# Designing an antibody against a clostridial FeoA domain protein

The target is a FeoA domain protein from Clostridia, a member of a family associated with bacterial ferrous iron uptake.

Target sequence: MKNIMKLSEVPVNYTAKIINNHLKGLPKQRLLDLGIIKGSKIYVLRKSAWGDPTAYFVKGTCIALRVEEANNIEVELWD

Starting antibody Fv: VH: EVQLVESGGGLVQPGGSLRLSCAASGFSISGHMMDWVRQAPGKGLEWVADVAPRTGIEIYNQRFKGRFTLSVDRSKNTLYLQMNSLRAEDTAVYYCARIVNSYDYLEYWGQGTLVTVSS VL: DIQMTQSPSSLSASVGDRVTITCKASQDIFDFLAWYQQKPGKAPKLLIYSADSLETGVPSRFSGSGSGTDFTLTISSLQPEDFATYYCQQYLIEPLTFGQGTKVEIK

Predicted starting complex, target first:
Amino acid sequence: MKNIMKLSEVPVNYTAKIINNHLKGLPKQRLLDLGIIKGSKIYVLRKSAWGDPTAYFVKGTCIALRVEEANNIEVELWD
Amino acid sequence: EVQLVESGGGLVQPGGSLRLSCAASGFSISGHMMDWVRQAPGKGLEWVADVAPRTGIEIYNQRFKGRFTLSVDRSKNTLYLQMNSLRAEDTAVYYCARIVNSYDYLEYWGQGTLVTVSS
Amino acid sequence: DIQMTQSPSSLSASVGDRVTITCKASQDIFDFLAWYQQKPGKAPKLLIYSADSLETGVPSRFSGSGSGTDFTLTISSLQPEDFATYYCQQYLIEPLTFGQGTKVEIK
């Protein structure tokens, strides 16, 4: 029914909604400190020509995540 | 042929407003990240804002504190920059551009339109 | 915000010279680095994207190198049409930021 996928699988120019954050430790805390939680909408801005990292727009700010970080965040396509 | 043509620049008093237009041809403006970049006379380049393709998400240089607003008219394939509360330091050539990103390495700039803010 | 610092601010060179311009980012921008050329009264023109990839139609005497924080633009044999101002620009995350520019002048 709903397609849950990894954040790393979301195409550039698409928005997704965060369902689960499986990151541990400091990487998880970094996102929580930015207010990036379940239900947050995250937009994929651009990807490196070499495939890593990817830039995102979320909660009014731009951040870059490595593939291994984005693999630990479950999302569903929002639009 | 891809073209970007800016218009709407001119002389304006401090505190005034202008709306800049960027008419695109040869591609759909909604399909690409579109940017405004400015250059004060004799100075370097400064990014102003961009609008994301598809979603229309707008990202602004905080330096302009909500004085500048983007909009897109898809039916006219035109990007706008509404500039309010203009100051002398906003005097610059304003460029509309389609800037490099991970899936679109084709880059285009308009010729620029001059905005002069002076008493 | 990611600050981009170019060196030198200006240089004088002769036709045929090898010219090197450097650009330093205030934080890791990976390969999200572009180089532009701008001539007076004209819009900037893209030369290099992804740090080392040559834009279509740009002469092969232009090359880019580097990753992370330190980047270089090289012109192997300067030609008369290469006298211009050159800018580096990071496009990892907004706000997109440019170096202050390097003016290449005829000696």

The site spans strands bearing target Tyr43, Leu45, Arg46, Lys47, Phe57 and Cys62 to Ala64, along with nearby loops and the region around Asn13. Antibody residues are marked heavy or light, and numbering runs sequentially along each chain. All structures and effects are computed rather than measured, resting on a model's assessment of the predicted interface. Each round mutates the best design so far, called the incumbent, and is compared with it.

## Round 1

Is heavy p.Asp104Asn + light p.Phe32Val estimated to improve, impair or maintain binding?

Result: Likely impairs it greatly. In the starting design, light Phe32 lies against target Arg46, Lys47, Ser48 and Pro53, while heavy Asp104 has no steady contact. The variant cannot be placed reliably. Valine may be too small to replace the ring, though the two mutations are not separated here.

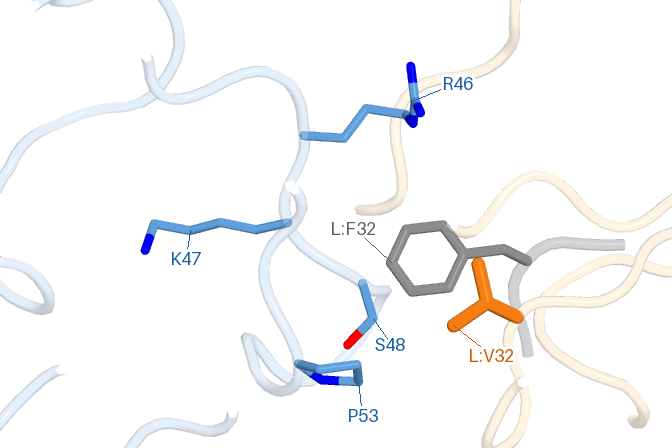
Light p.Phe32Val, old side chain in gray and new in orange, with target Arg46, Lys47, Ser48 and Pro53 in blue. These views use one predicted model apiece and draw its polar contacts as dashes; a bond that most other predictions lack is treated as absent in the text.

## Round 2

By the best estimate, does heavy p.Thr55Ile + heavy p.Ile57Thr + light p.Ile93Val strengthen, weaken or preserve binding?

Result: Weakens it sharply, by this estimate. Before mutation, heavy Thr55 and Ile57 touch target Tyr43, heavy Ile57 also meets target Phe57, and light Ile93 covers target Cys62 and Ile63. No dependable pose emerges afterward. Shrinking both isoleucines plausibly costs nonpolar packing on two patches.

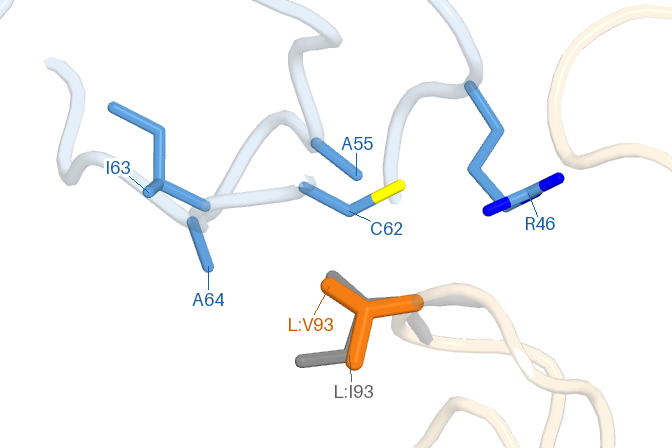
Light p.Ile93Val with target Cys62, Ile63 and Ala64.

## Round 3

What is the expected binding outcome of heavy p.Ser102Phe + light p.Leu92Val?

Result: Probably much diminished binding. Heavy Ser102 hydrogen-bonds to the backbone of target Lys47. Light Leu92 touches target Ala64 and bonds through its backbone to target Arg46. The variant's placement is uncertain. Phenylalanine trades a hydroxyl for bulk and valine shortens the reach, so either could be responsible.

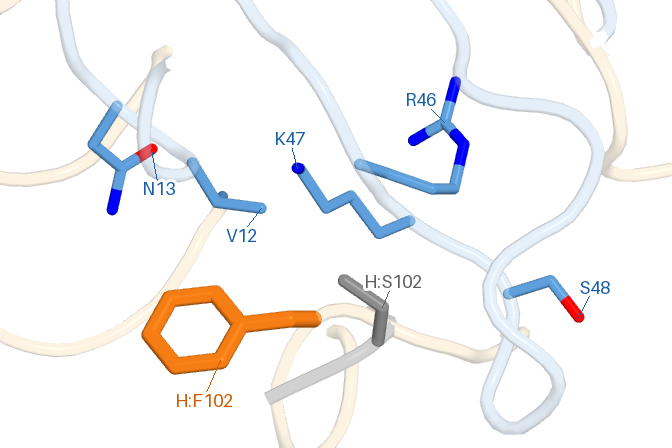
Heavy p.Ser102Phe with target Arg46, Lys47 and Ser48.

## Round 4

Is the heavy p.Ile57Thr + light p.Ile93Met variant expected to keep, gain or lose binding?

Result: Likely to lose a great deal. The same two isoleucines change as in round 2, and again the model cannot settle on a complex. The shared threonine at heavy 57 may be too small and polar for target Tyr43 and Phe57, but neither round isolates it.

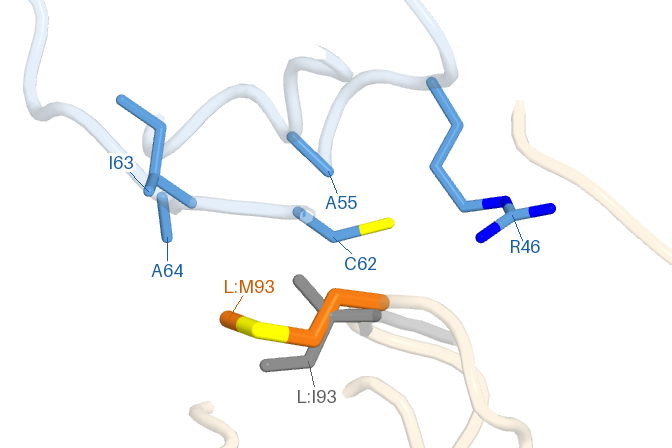
Light p.Ile93Met with target Cys62, Ile63 and Ala64.

## Round 5

Does heavy p.Arg54Met strengthen or weaken the predicted complex?

Result: Weakens it, in the model. Heavy Arg54, in CDR-H2, rests on target Tyr14 and hydrogen-bonds to the backbone of target Asn13. With methionine, the pose becomes unreliable. Methionine keeps much of the length but lacks arginine's charge and side-chain hydrogen-bond donors, suggesting that these matter here.

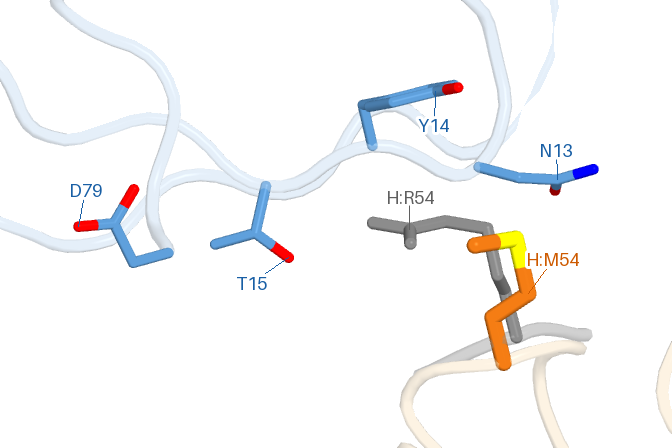
Heavy p.Arg54Met with target Asn13, Tyr14 and Asp79.

## Round 6

Is light p.Ile93Leu estimated to improve, impair or maintain binding?

Result: Likely improves it, and the variant becomes the incumbent. This CDR-L3 position contacts target Cys62 and Ile63 both before and after, so the contacts alone do not explain the gain. Leucine branches farther from the backbone and may fit this nonpolar patch more comfortably.

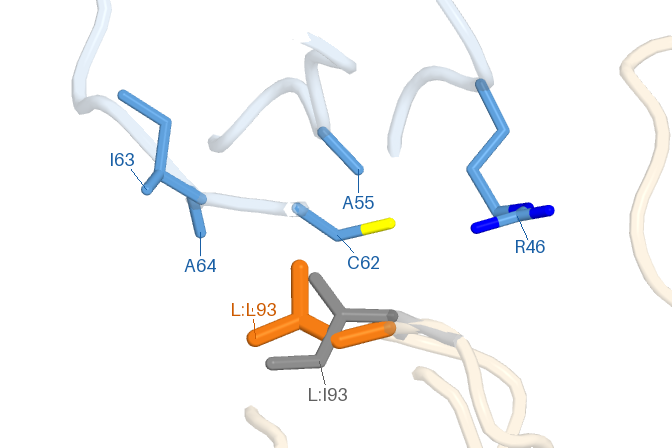
Light p.Ile93Leu with target Cys62, Ile63 and Ala64.

## Round 7

Would you estimate that heavy p.Ala52Tyr + heavy p.Pro53Tyr + heavy p.Tyr105Asn strengthens, weakens or preserves binding?

Result: Weakens it, by this estimate. Heavy 52 shifts its contact from target Tyr43 to Asn13, while heavy 53 lets go of target Asn13. Heavy 105 has no steady contact in either form. Adding two rings and removing a proline may distort CDR-H2.

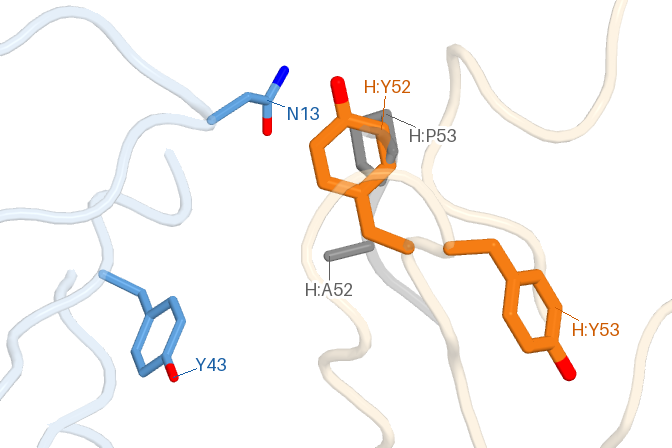
Heavy p.Ala52Tyr + heavy p.Pro53Tyr with target Asn13 and Tyr43.

## Round 8

What binding outcome is expected from heavy p.Ile59Val + heavy p.Tyr103Glu?

Result: Probably greatly diminished binding. In the incumbent, heavy Ile59 meets target Phe57 and heavy Tyr103 meets target Val12. The variant has no trustworthy pose. Valine may fall short of the target's ring, and glutamate may be unwelcome beside a nonpolar side chain.

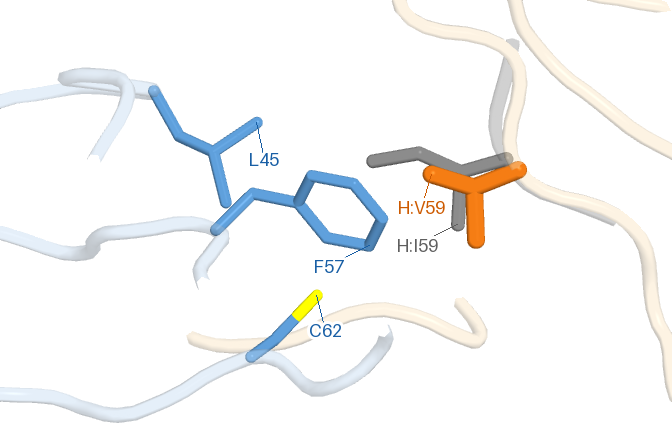
Heavy p.Ile59Val, laid onto the earlier design's pose, with target Leu45, Phe57 and Cys62.

## Round 9

Should we expect heavy p.Ala52Val + heavy p.Ile57Phe to keep, gain or lose binding?

Result: Likely to lose binding. The new ring at heavy 57 keeps target Tyr43 and Phe57 and adds Leu45, but heavy Val52 only grazes target Asn13 and Tyr43. Heavy Pro53 and Arg54 also lose their packing against target Asn13 and Tyr14, respectively. The added bulk may displace the loop.

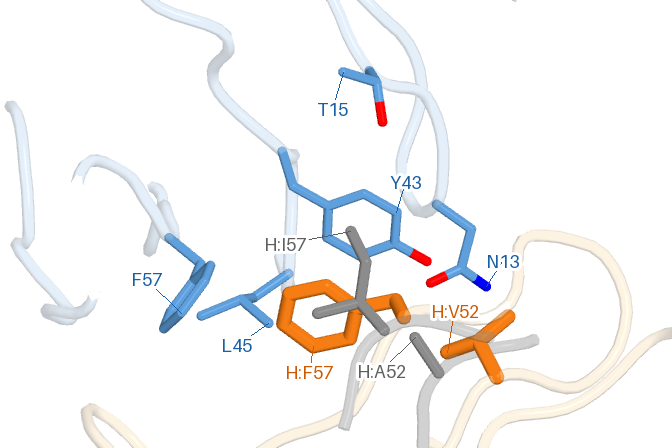
Heavy p.Ala52Val + heavy p.Ile57Phe with target Asn13, Tyr43, Leu45 and Phe57.

## Round 10

Does heavy p.Asn101Gln + heavy p.Asp104Asn + light p.Phe30Tyr strengthen or weaken the modelled complex?

Result: Strengthens it, by prediction, and all three mutations carry forward. Heavy 101 now hydrogen-bonds to target Arg46 through its side chain instead of its backbone, perhaps helped by glutamine's length. Light Tyr30 keeps the ring contacts with target Pro53 and Arg66, and heavy 104 still has no steady partner. No single mutation can be credited, but the presence of heavy Asn104 here points to light Val32 as the likelier problem in round 1.

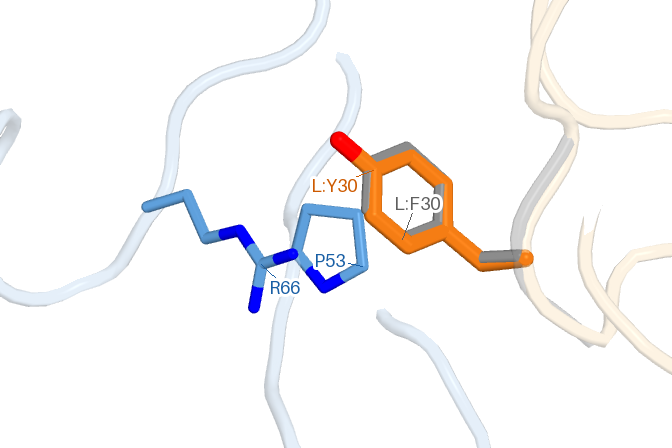
Light p.Phe30Tyr with target Pro53 and Arg66.

## Round 11

Is heavy p.Tyr103Gln + light p.Ile29Val predicted to improve, impair or maintain binding?

Result: Likely improves it, and both mutations join the incumbent. Heavy 103, by now resting against target Ala49, stays there as glutamine. Light 29 makes no steady contact before or after. The contacts leave this gain unexplained.

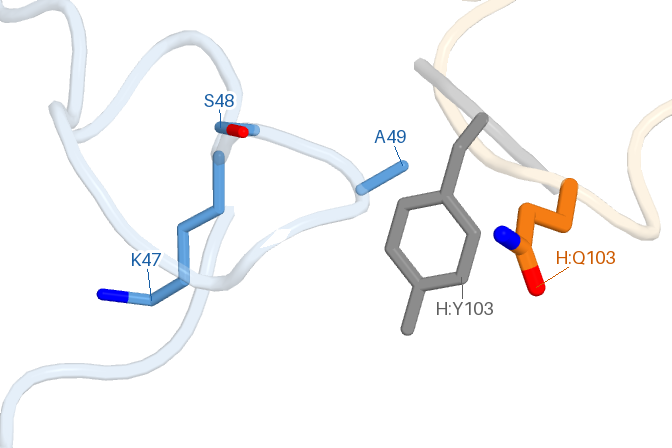
Heavy p.Tyr103Gln with target Lys47, Ser48 and Ala49.

## Round 12

By the best estimate, does light p.Leu92Val + light p.Leu93Met strengthen, weaken or preserve binding?

Result: Weakens it greatly, by this estimate. Light 92 loses its backbone hydrogen bond to target Arg46 and only brushes target Ala64. Light 93 keeps target Cys62 but gives up Ile63 and Ala64. A new contact between heavy Asn104 and target Arg46 does not compensate. The paired leucines seem to seat CDR-L3 better against this strand.

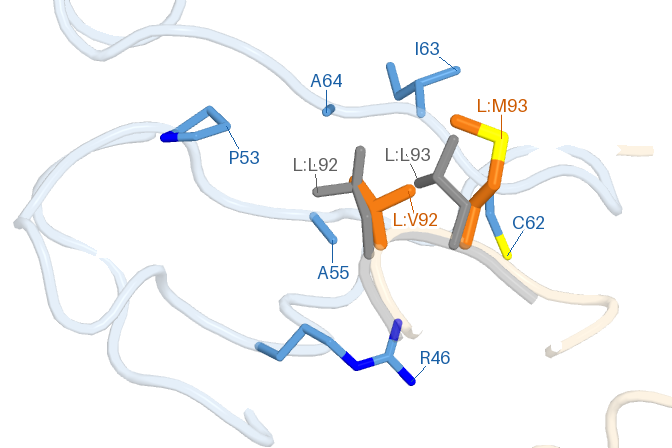
Light p.Leu92Val + light p.Leu93Met with target Arg46, Cys62, Ile63 and Ala64.

## Round 13

What is the expected binding outcome of light p.Phe32Ser + light p.Leu93Asn?

Result: Probably severely diminished binding. Light Phe32 covers target Arg46 to Ser48 and Pro53, and light Leu93 covers target Cys62 to Ala64. With smaller, polar replacements, no convincing complex forms in the model, plausibly because both patches lose hydrophobic cover.

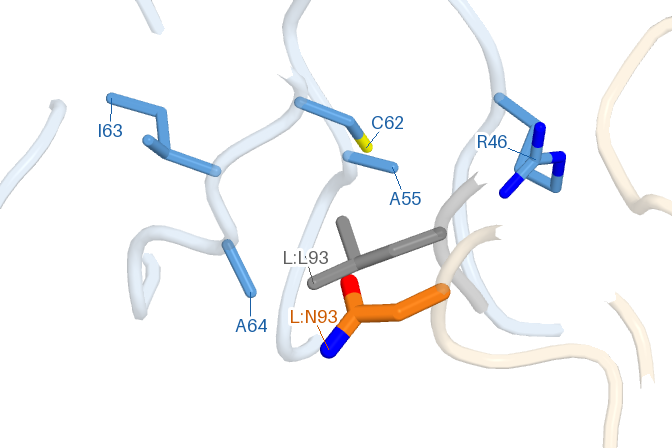
Light p.Leu93Asn with target Cys62, Ile63 and Ala64.

## Round 14

Is the heavy p.Asp50Thr + heavy p.Gln103Pro + light p.Glu94Asp variant expected to keep, gain or lose binding?

Result: Likely to lose binding. Light Asp94 preserves the salt bridge to target Arg46 and the contact with Cys62. However, heavy 50 loses its faint touch on target Arg46, and heavy 103 leaves target Ala49.

Elsewhere, heavy Met33 gains target Tyr43 and Leu45, heavy Arg54 replaces heavy Pro53 against target Asn13, and light Leu92 loses target Ala64. The shifts are too widespread to assign to one mutation.

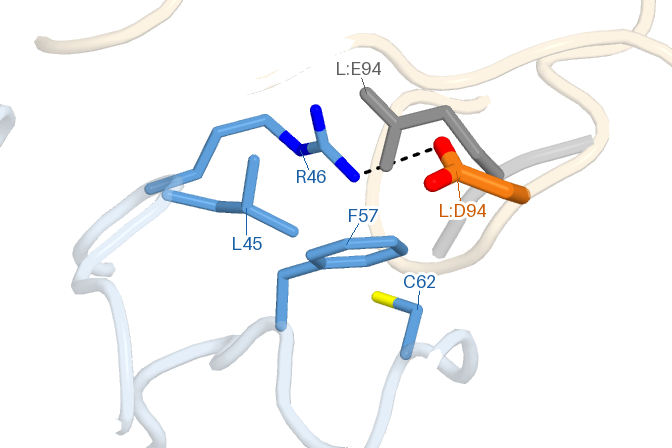
Light p.Glu94Asp with target Arg46 and Cys62.

## Round 15

Does heavy p.Ala52Phe + light p.Glu94Trp strengthen or weaken the predicted complex?

Result: Weakens it greatly, in the model, leaving no reliable pose. Tryptophan cannot reproduce the salt bridge from light Glu94 to target Arg46. Phenylalanine may also crowd the spot where heavy Ala52 meets target Tyr43, in keeping with rounds 7 and 9.

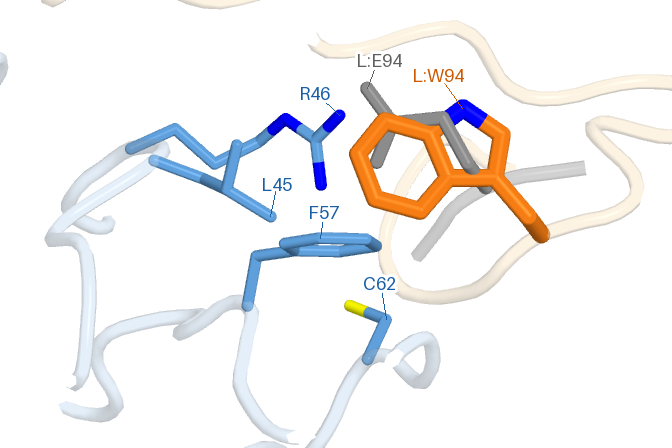
Light p.Glu94Trp with target Arg46, Phe57 and Cys62.

## Round 16

Is heavy p.Val100Asn + light p.Tyr91Leu estimated to improve, impair or maintain binding?

Result: Likely improves it, giving a new incumbent. Light 91 keeps its backbone hydrogen bond to target Arg46, which needs no ring, and heavy 100 has no steady contact either way. Heavy Ile59 gains target Leu45, while heavy Gln101 now touches target Val12 and hydrogen-bonds to Asn13. The benefit may be indirect, through repositioned loops.

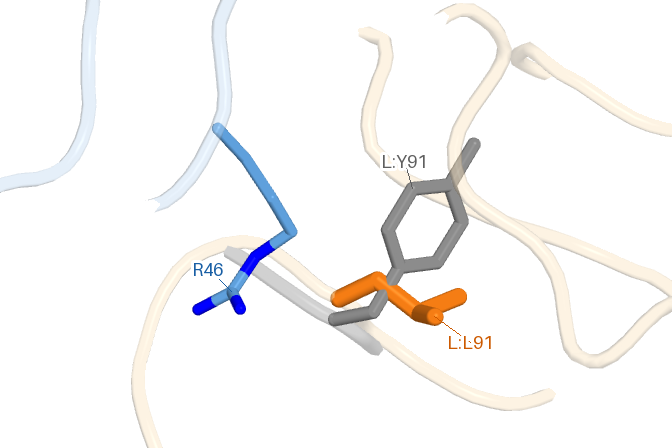
Light p.Tyr91Leu with target Arg46.

## Round 17

Would you estimate that heavy p.Pro53Ser + heavy p.Thr55Leu + light p.Tyr30Gln strengthens, weakens or preserves binding?

Result: Weakens it sharply, by this estimate. Heavy Leu55 keeps target Tyr43 and adds Asn13 and Tyr14, but heavy 53 loses target Asn13, and light 30 keeps target Pro53 while losing Arg66. Heavy Ala52 and Ile59 also part from target Tyr43 and Leu45, respectively, and a salt bridge from heavy Arg54 to target Asp79 breaks. The local gain appears to come with a poorer overall fit.

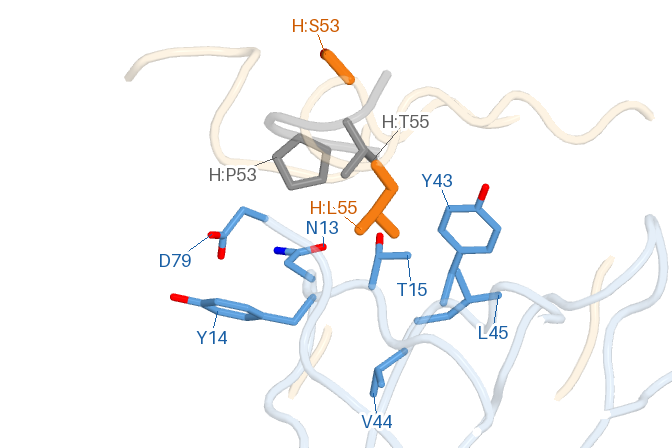
Heavy p.Pro53Ser + heavy p.Thr55Leu with target Asn13, Tyr14, Tyr43 and Asp79.

## What does this target want from a binder?

The best design is the incumbent from round 16, which has a confidently modelled interface and is predicted to be far better than the start. It carries heavy p.Val100Asn + p.Asn101Gln + p.Tyr103Gln + p.Asp104Asn and light p.Ile29Val + p.Phe30Tyr + p.Tyr91Leu + p.Ile93Leu.

Final sequence: VH: EVQLVESGGGLVQPGGSLRLSCAASGFSISGHMMDWVRQAPGKGLEWVADVAPRTGIEIYNQRFKGRFTLSVDRSKNTLYLQMNSLRAEDTAVYYCARINQSQNYLEYWGQGTLVTVSS VL: DIQMTQSPSSLSASVGDRVTITCKASQDVYDFLAWYQQKPGKAPKLLIYSADSLETGVPSRFSGSGSGTDFTLTISSLQPEDFATYYCQQLLLEPLTFGQGTKVEIK

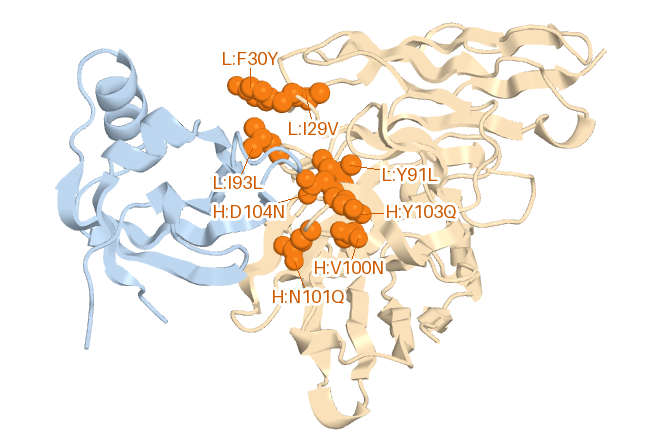
The final complex, with the target pale blue, the binder pale orange and side chains that differ from the start as orange spheres.

The predictions favor surrounding target Arg46 with an acidic side chain at light 94 and backbone hydrogen bonds from light 91 and 92. They favor leucines at light 92 and 93 against target Cys62 to Ala64, the latter being the only gain isolated by a single mutation. Aromatic rings at light 30 and 32 cover target Pro53, while light Asp31 hydrogen-bonds to target Ser48 and Trp50.

On the heavy chain, they favor compact Ala52, Pro53 and Thr55, with Arg54 reaching target Asn13 and Asp79, and isoleucines at heavy 57 and 59 over target Tyr43, Leu45 and Phe57. Neutral amides appear to suit CDR-H3: in the final model, heavy Gln101 bonds to target Asn13 and the Leu45 backbone, and heavy Asn104 to the backbone of target Lys47.

The predictions argue against methionine at heavy 54. Less certainly, since these changes came in combinations, they discourage bulk at heavy 52 or 102, smaller residues at heavy 57 and 59 or light 92 and 93, and loss of the light 30 and 32 rings or the light 94 charge.